A lone tryptophan sat among the oily side chains of the binding site, with methionines, phenylalanines and a valine for company and a scattering of polar residues around them. The site, built mostly from helices, belonged to a gene transfer agent family protein from Devosiaceae, and the binder was a 63-residue miniprotein with two helices.

Target sequence: MANPIKGEVELEAGDQVYTLRLSVNAIVELEDALGIGINQIAGKFSDTANMRLGDWRTMLWAALRDRHPETSMEMAGDVLTEAGVPAVVAALGQAMQLAFPTAKKEPDRPSRARKRAGTG

Starting binder: SEKEILEAELEFGRNMHEFATNLLKAQGGDEESERLARKFERIYKRMEARILKRLRRVEEAEQ

The predicted pose of the binder on its target:
Amino acid sequence: MANPIKGEVELEAGDQVYTLRLSVNAIVELEDALGIGINQIAGKFSDTANMRLGDWRTMLWAALRDRHPETSMEMAGDVLTEAGVPAVVAALGQAMQLAFPTAKKEPDRPSRARKRAGTG
Amino acid sequence: SEKEILEAELEFGRNMHEFATNLLKAQGGDEESERLARKFERIYKRMEARILKRLRRVEEAEQ
């Protein structure tokens, strides 16, 4: 099971479930694979009209390697095919959000108050 | 489907904008960081407007 506190996101691909995580190491691998630095990645990936399938595959590859270190670029392509582009795009977006959590904006989780009068 | 892809791209772009904001905070508030923040916001707003326009057309075609 993926742990979102650790920045993990699950991706279903056929009969397999993969764990995606964009750790600092994964981001460095993404930089190396694309040949551009993190500021350039932020600009490039912010305009999804300019994203090619190879860009999505490379980002997926980087995200897979944190928990699946044996992942090759070819394997990432197979996962992209099996999961489908919409699912991969959504999962990569969630992984990116969890990699750099916003500063205490507002938690949407309904944290139940521990105060219950009807014990028993 | 085209609607599923557009919705995924919209959410991805929102998450990338949030990432870019946090990245620039970590780099401090020098002139280059502020210039990049304005650039990223313009890119995000353009992407958002494009996707929402396409989503309206797709949703109208489904009616």

Nothing here was measured: the complexes were predicted, and each effect on binding was judged by scoring the modelled interface.

The binder's first helix made most of the contacts. Its Phe12 lay against that tryptophan, the target's Trp56, while its Met16 and Phe19 met the target's Met96 and nearby residues. The second helix touched the target between Asn39 and Ala49. Every mutation below was made in the binder, on the best design up to that point, called the parent sequence.

The first mutant combined Asn15His, Phe19Trp and Phe40Tyr, and was predicted to be harmful. His15 lost the hydrogen bond that asparagine had made to the backbone of the target's Gly93. Trp19 reached the target's Ile41 and Ala42 but left Phe100, perhaps because the larger ring had to sit differently. On the second helix, Tyr40 added a hydrogen bond to the target's Asn39 backbone, without rescuing the set.

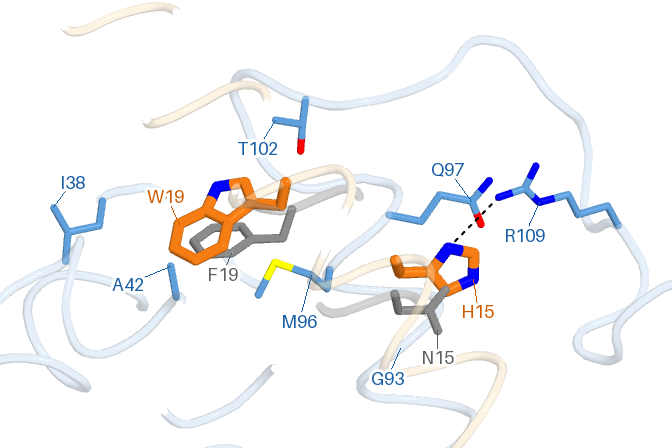
Phe19Trp and Asn15His near the target's Ile38, Gly93 and Met96, with old side chains in gray, new ones in orange and target residues in blue. Here and below, any dashes link polar atoms that lie close in one sampled model; the text counts only contacts that most of the models share.

Glu9Asn, Glu18Leu, Phe19Glu and Phe40Arg together were predicted to be very harmful. The mutant could not be placed reliably on the target. It had given up the side chains that hydrogen-bonded to the target's Thr48 and Gln97, and swapped two contacting rings for charges. A glutamate among the target's Ile38, Met96 and Phe100 would probably be costly to bury.

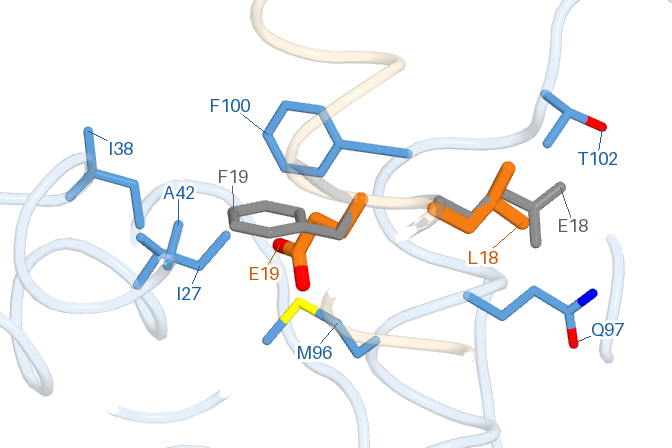
Phe19Glu and Glu18Leu, drawn on the parent's pose near the target's Ile38, Gln97 and Phe100.

Next came Ala8Ser, Asn15His and Leu36Phe, predicted to be strongly harmful. Again no dependable binding mode emerged. Serine put a hydroxyl where alanine had met the target's nonpolar Pro86 and Val89, and rings replaced smaller side chains beside its Gly93 and Asn39. Any of these could have disturbed the fit.

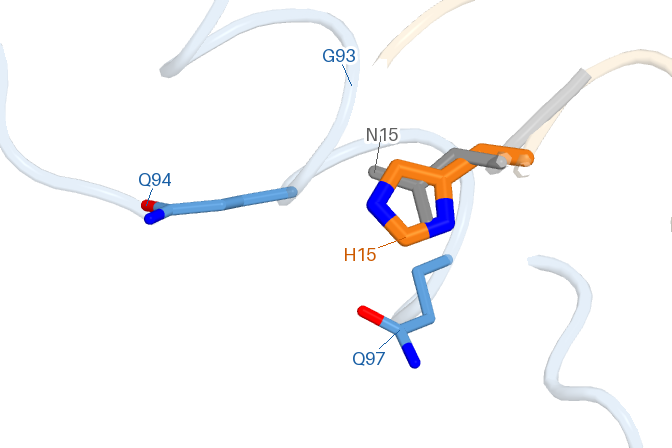
Asn15His beside the target's Gly93, Gln94 and Gln97.

A mutant carrying Glu9Ile, Glu11Arg, Phe12Tyr and Arg50Glu was predicted to be harmful. Tyr12 kept the old ring's contacts and hydrogen-bonded to the backbone of the target's Phe45. However, Ile9 could not keep the hydrogen bond to the target's Thr48, and the charge reversal at binder position 50 removed a salt bridge with its Asp47. Position 11 stayed clear of the interface.

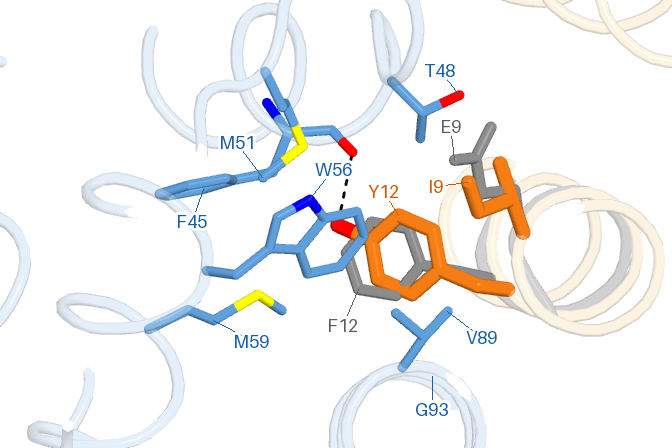
Phe12Tyr and Glu9Ile with the target's Phe45, Thr48 and Trp56.

For Glu18Gly, Leu36Ile and Arg50Trp, the predicted effect was severely harmful. The model found no convincing arrangement of the two proteins. The side chains that had bonded to the target's Gln97 and Asp47 were gone, and glycine, which tends to loosen helices, may have unsettled the binder's main contact helix.

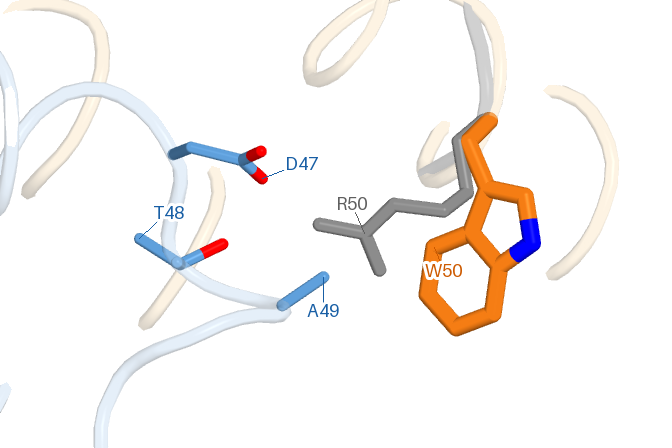
Arg50Trp, drawn on the parent's pose beside the target's Asp47, Thr48 and Ala49.

Asn15Ile, Phe19Ile and Phe40Asn were predicted to be helpful, and all three entered the parent sequence. Ile15 gave up a hydrogen bond but still lay against the target's Gly93 and Gln97. Ile19 traded the target's Ile38 for Ala42 while keeping Met96 and Phe100, and Asn40 only grazed the surface. The binder's Met16 and Ala20 gained contacts with the target's Ile41 and Ala42, although two contacts with its Asn39 lapsed. Shedding two bulky rings may have let the first helix settle differently.

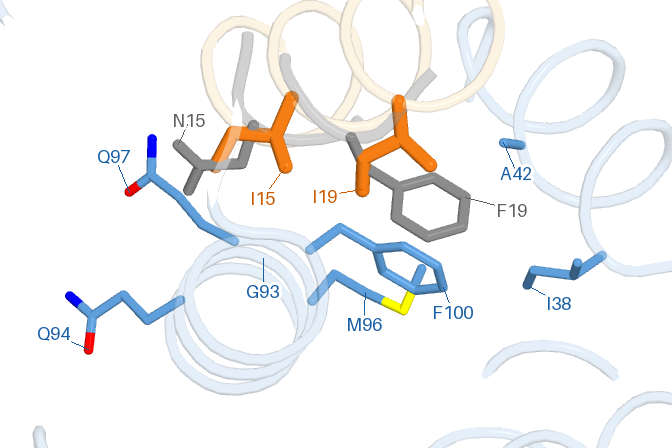
Phe19Ile and Asn15Ile among the target's Ala42, Gly93, Met96 and Phe100.

The combination of Asn22Met, Ile43Asn and Ile51His was predicted to be harmless, with no real gain either. Met22 added the target's Phe100 to an existing contact with Thr102, and His51 formed a hydrogen bond to its Thr48, while Asn43 drew back from its Asp47. Gains and losses may have cancelled, and the parent sequence stayed as it was.

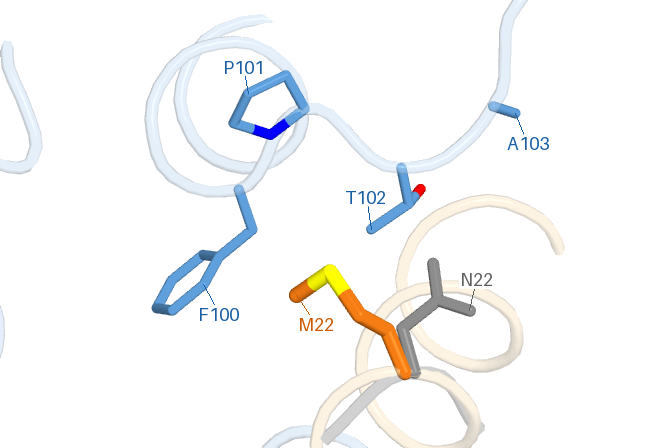
Asn22Met beside the target's Phe100, Pro101 and Thr102.

With Ile5Leu, Glu9Gln and Gly29Ala, the mutant was predicted to be helpful and became the parent sequence. Leu5 touched the target's Val85 as well as Pro86, widening a nonpolar contact near the start of the first helix. Gln9 dropped a negative charge and stayed against the target's Thr48, now with a backbone hydrogen bond. Ala29, in the binder's loop, made no lasting contact, so any contribution was presumably indirect.

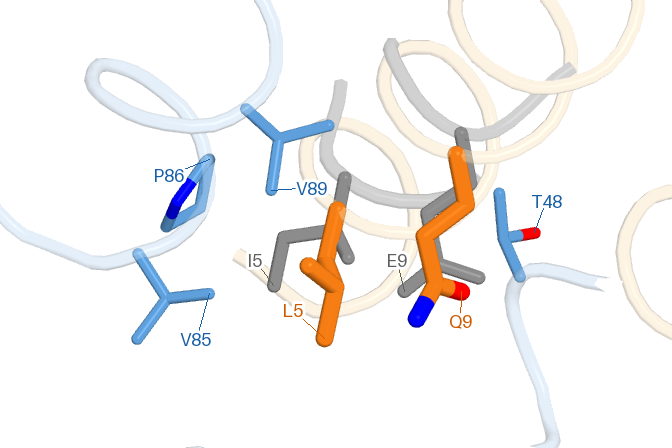
Glu9Gln and Ile5Leu with the target's Thr48, Val85 and Pro86.

Gln9Leu, Glu18Arg and Asn40Ile were predicted to be very harmful. Yet Leu9 extended to the target's Trp56 and Val89, Arg18 hydrogen-bonded to the backbone of its Ala103, and Ile40 pressed more firmly on its Gly43. These added contacts did not explain the loss, although arginine did bring a positive charge close to the target's Lys105.

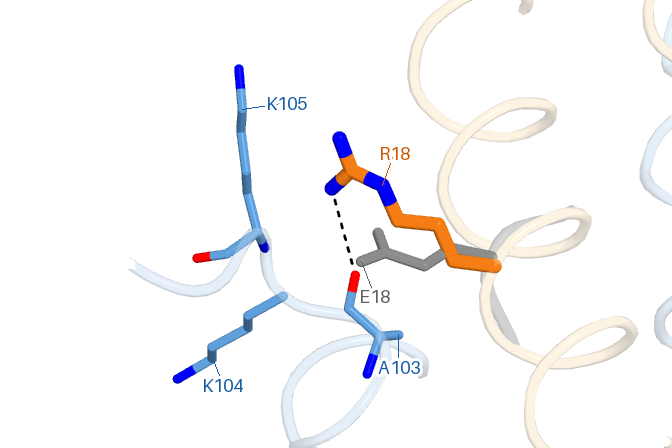
Glu18Arg near the target's Ala103, Lys104 and Lys105.

Another mutant, with Ile15Val, Ile19Phe and Asp30Asn, was predicted to be harmful. The shorter Val15 left the target's Gly93 and touched Met96 instead. The restored Phe19 regained the target's Ile38, but the binder's Met16 lost Ile41, a contact that had appeared alongside Ile19. That suggested the ring altered how its neighbors sat. Asn30 remained off the interface, in the loop.

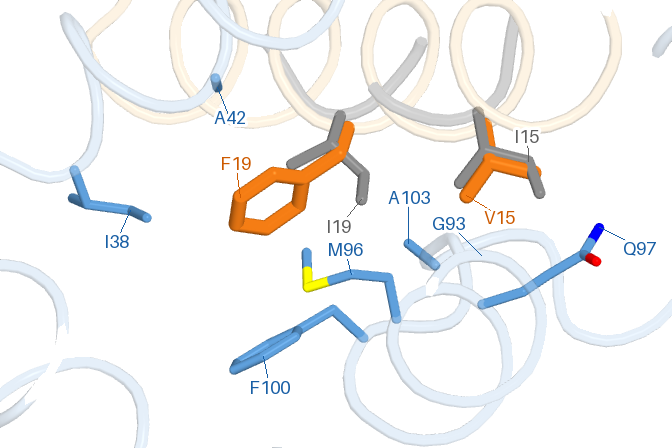
Ile19Phe and Ile15Val with the target's Ile38, Gly93, Met96 and Phe100.

Phe12Tyr, Met16Ala and His17Leu proved strongly harmful in the prediction. Methionine had spanned the target's Ile41, Ala42, Phe45, Ser46 and Met96, whereas alanine reached only Ser46, probably leaving a hollow in the middle of the interface. Tyr12 exchanged the target's Met51 for Met96 and brought a hydroxyl into oily surroundings. Binder position 17 was marginal before and after.

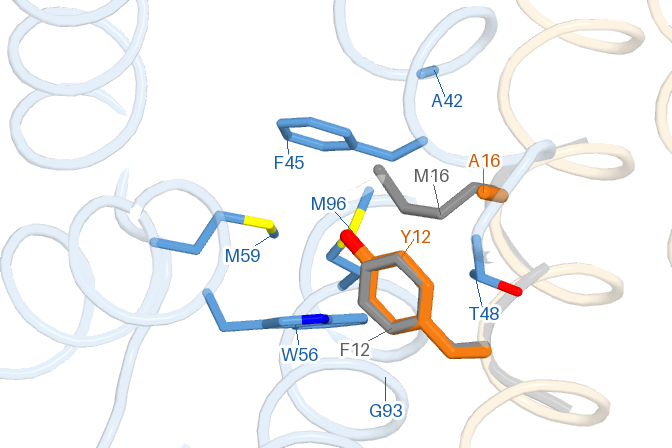
Phe12Tyr and Met16Ala among the target's Ala42, Phe45, Trp56 and Met96.

The set Met16His, Ile19Leu and Leu23Gln was predicted to be severely harmful. No trustworthy complex was obtained. These positions formed a nonpolar stripe along the first helix, covering the target's Ile38, Phe45, Met96 and Phe100, and making two of them polar plausibly spoiled that match.

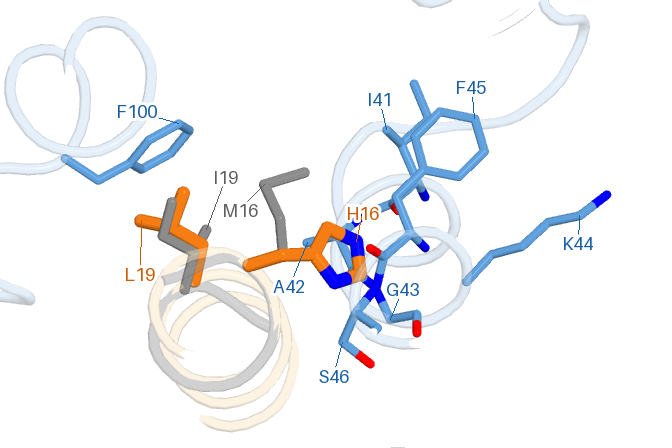
Met16His and Ile19Leu, drawn on the parent's pose near the target's Ala42, Phe45 and Phe100.

Glu4Ile, Phe12Tyr, Ile15Val and Glu18Tyr were together predicted to be very harmful. Ile4 and Tyr18 firmed up glancing contacts with the target's Pro86 and Lys104, but Val15 again lost its Gly93. Tyr12 met the same residues as phenylalanine had. Every mutant containing that tyrosine had fared worse, hinting that the pocket disfavored a hydroxyl, though it was never tested alone.

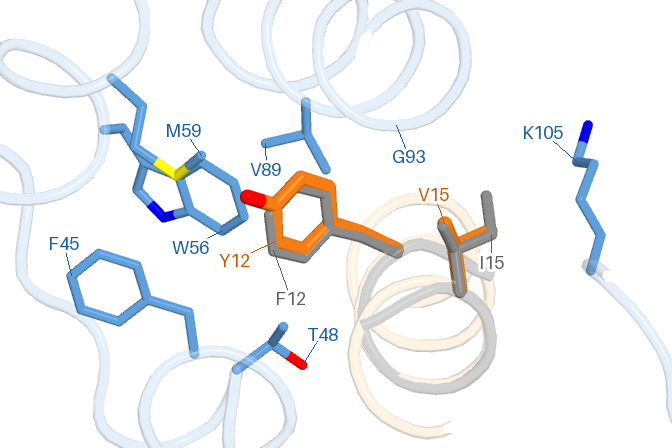
Phe12Tyr and Ile15Val with the target's Phe45, Trp56 and Gly93.

Changing three residues through Ala8Phe, Ala20Asn and Leu23Ser was predicted to be highly harmful. Phe8 spread from the target's Val89 onto Pro86 and Ala90, and both Asn20 and Ser23 hydrogen-bonded to its Asn39. Ser23, however, no longer covered the target's Ile38. The new bonds may not have repaid that loss, and larger residues in place of two alanines may have crowded the close approach of the helix.

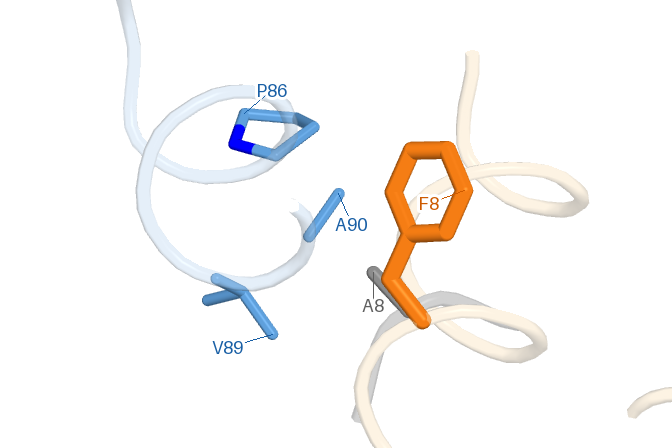
Ala8Phe against the target's Pro86, Val89 and Ala90.

A mutant joining Asn22Met, Ala29Pro, Ile43Asn and Ile51His was predicted to be helpful, and became the parent sequence. Where asparagine had only brushed the target's Thr102, Met22 rested on both Thr102 and Phe100. Asn43 stayed against the target's Asp47, and His51 met its Ala49. The binder's Gln27 recovered a hydrogen bond to the target's Asn39, while Leu5 lost Val85 and Gln9 lost its backbone bond.

Three of these mutations had been neutral together earlier. Pro29 made no steady contact and may have stiffened the loop, but the parent had also changed at positions 5 and 9, so proline could not take sole credit.

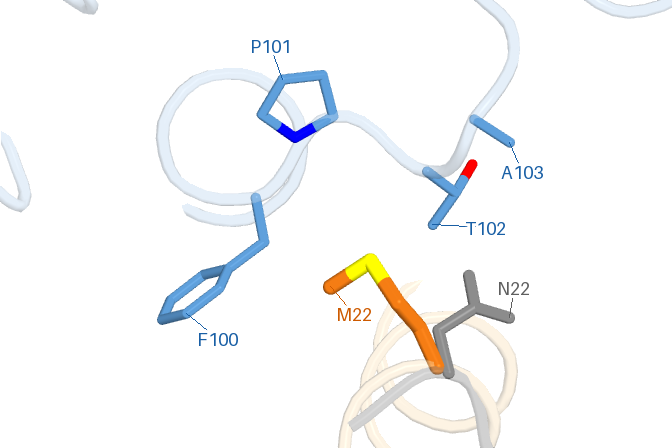
Asn22Met next to the target's Phe100, Pro101 and Thr102.

Lys3Glu, Leu5Ile, His17Phe and Gln27Asn were predicted to be strongly harmful. The shorter Asn27 lost the hydrogen bond to the target's Asn39. Ile5 still met its Pro86, Phe17 only skimmed the surface, and Glu3 made no lasting contact. The unchanged Phe12 lost the target's Phe45 and Thr48, suggesting that the helix had shifted.

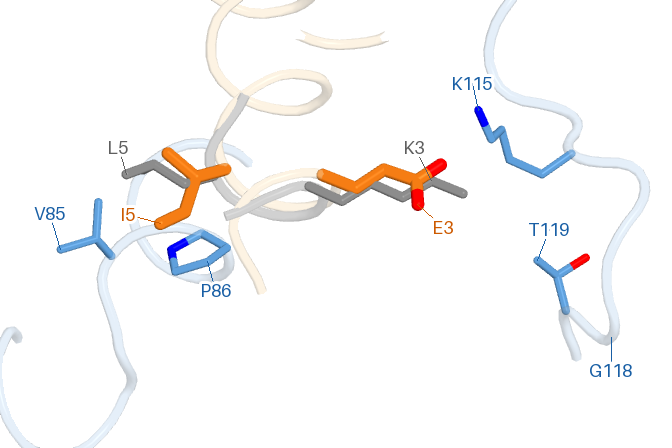
Leu5Ile and Lys3Glu, with the target's Val85 and Pro86.

The prediction for Gln9Arg, Ile15Leu, Ala20Ser and Gln27Tyr was that they were very harmful. Tyr27 touched the target's Asn39 without hydrogen-bonding to it, and Arg9 swapped packing on its Thr48 for a backbone hydrogen bond. Leu15 and Ser20 kept their predecessors' partners, so the contacts left much of the drop unexplained.

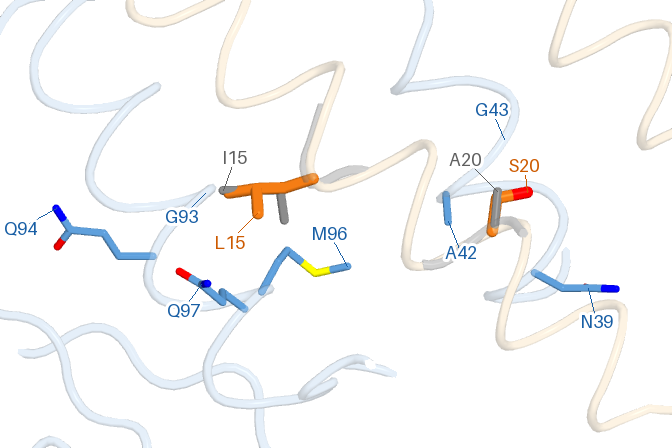
Ile15Leu and Ala20Ser near the target's Ala42, Gly93 and Gln97.

Leu5Ile, Ile19Met and Glu59Asp were predicted to be severely harmful. Ile5 kept the target's Pro86, Met19 retained its neighbors and added the target's Ile38, and Asp59 lay away from the interface. The contacts offered no clear cause. Methionine's flexibility, or aspartate's weaker preference for helices, might have played a part.

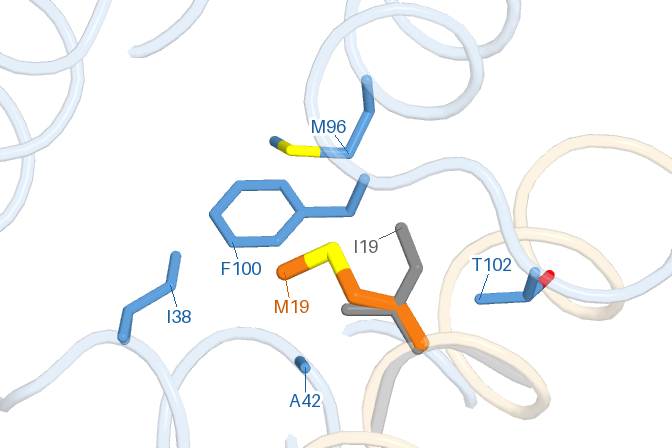
Ile19Met among the target's Ile38, Ala42, Met96 and Phe100.

The best design was therefore the mutant that introduced Pro29. It had a confidently modelled interface and was predicted to be far better than the start, from which it differed by Ile5Leu, Glu9Gln, Asn15Ile, Phe19Ile, Asn22Met, Gly29Pro, Phe40Asn, Ile43Asn and Ile51His.

Final binder: SEKELLEAQLEFGRIMHEIATMLLKAQGPDEESERLARKNERNYKRMEARHLKRLRRVEEAEQ

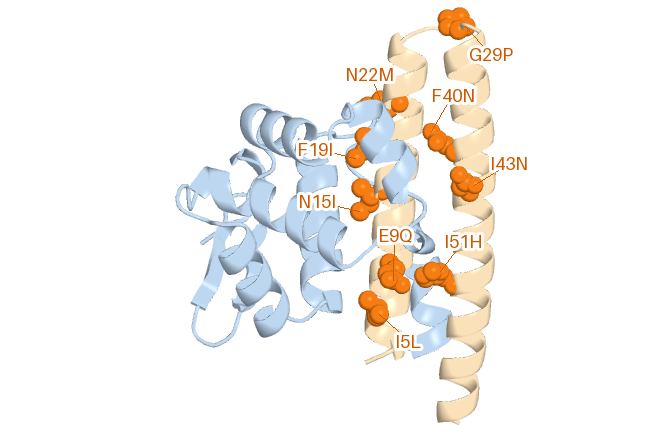
The whole final complex, with the target in pale blue, the binder in pale orange and side chains that differ from the start as orange spheres.

For this target, the predictions favored a helix with a closely fitted nonpolar face. At its heart were phenylalanine at binder position 12, against the target's Phe45, Trp56, Met59 and Val89, and methionine at 16, reaching its Phe45 and Met96. Isoleucine was preferred at 15, over the target's Gly93, and at 19, by its Met96 and Phe100. Alanines at 8 and 20 allowed a close approach, and nonpolar residues at 5, 22 and 23 covered the target's Pro86, Phe100 and Ile38, respectively. At the edges, the favored design placed glutamines at 9 and 27 beside the target's Thr48 and Asn39, with modest polar residues at 40, 43 and 51 on the second helix.

Because mutations always came in groups, these preferences were inferences. The predictions argued against a hydroxyl at binder position 12, a small or polar residue at 16 or 23, and bulk or charge at 19. Even close relatives of isoleucine at 15 and 19 appeared only in poorer mutants, and extra contacts or hydrogen bonds were no guarantee of better predicted binding.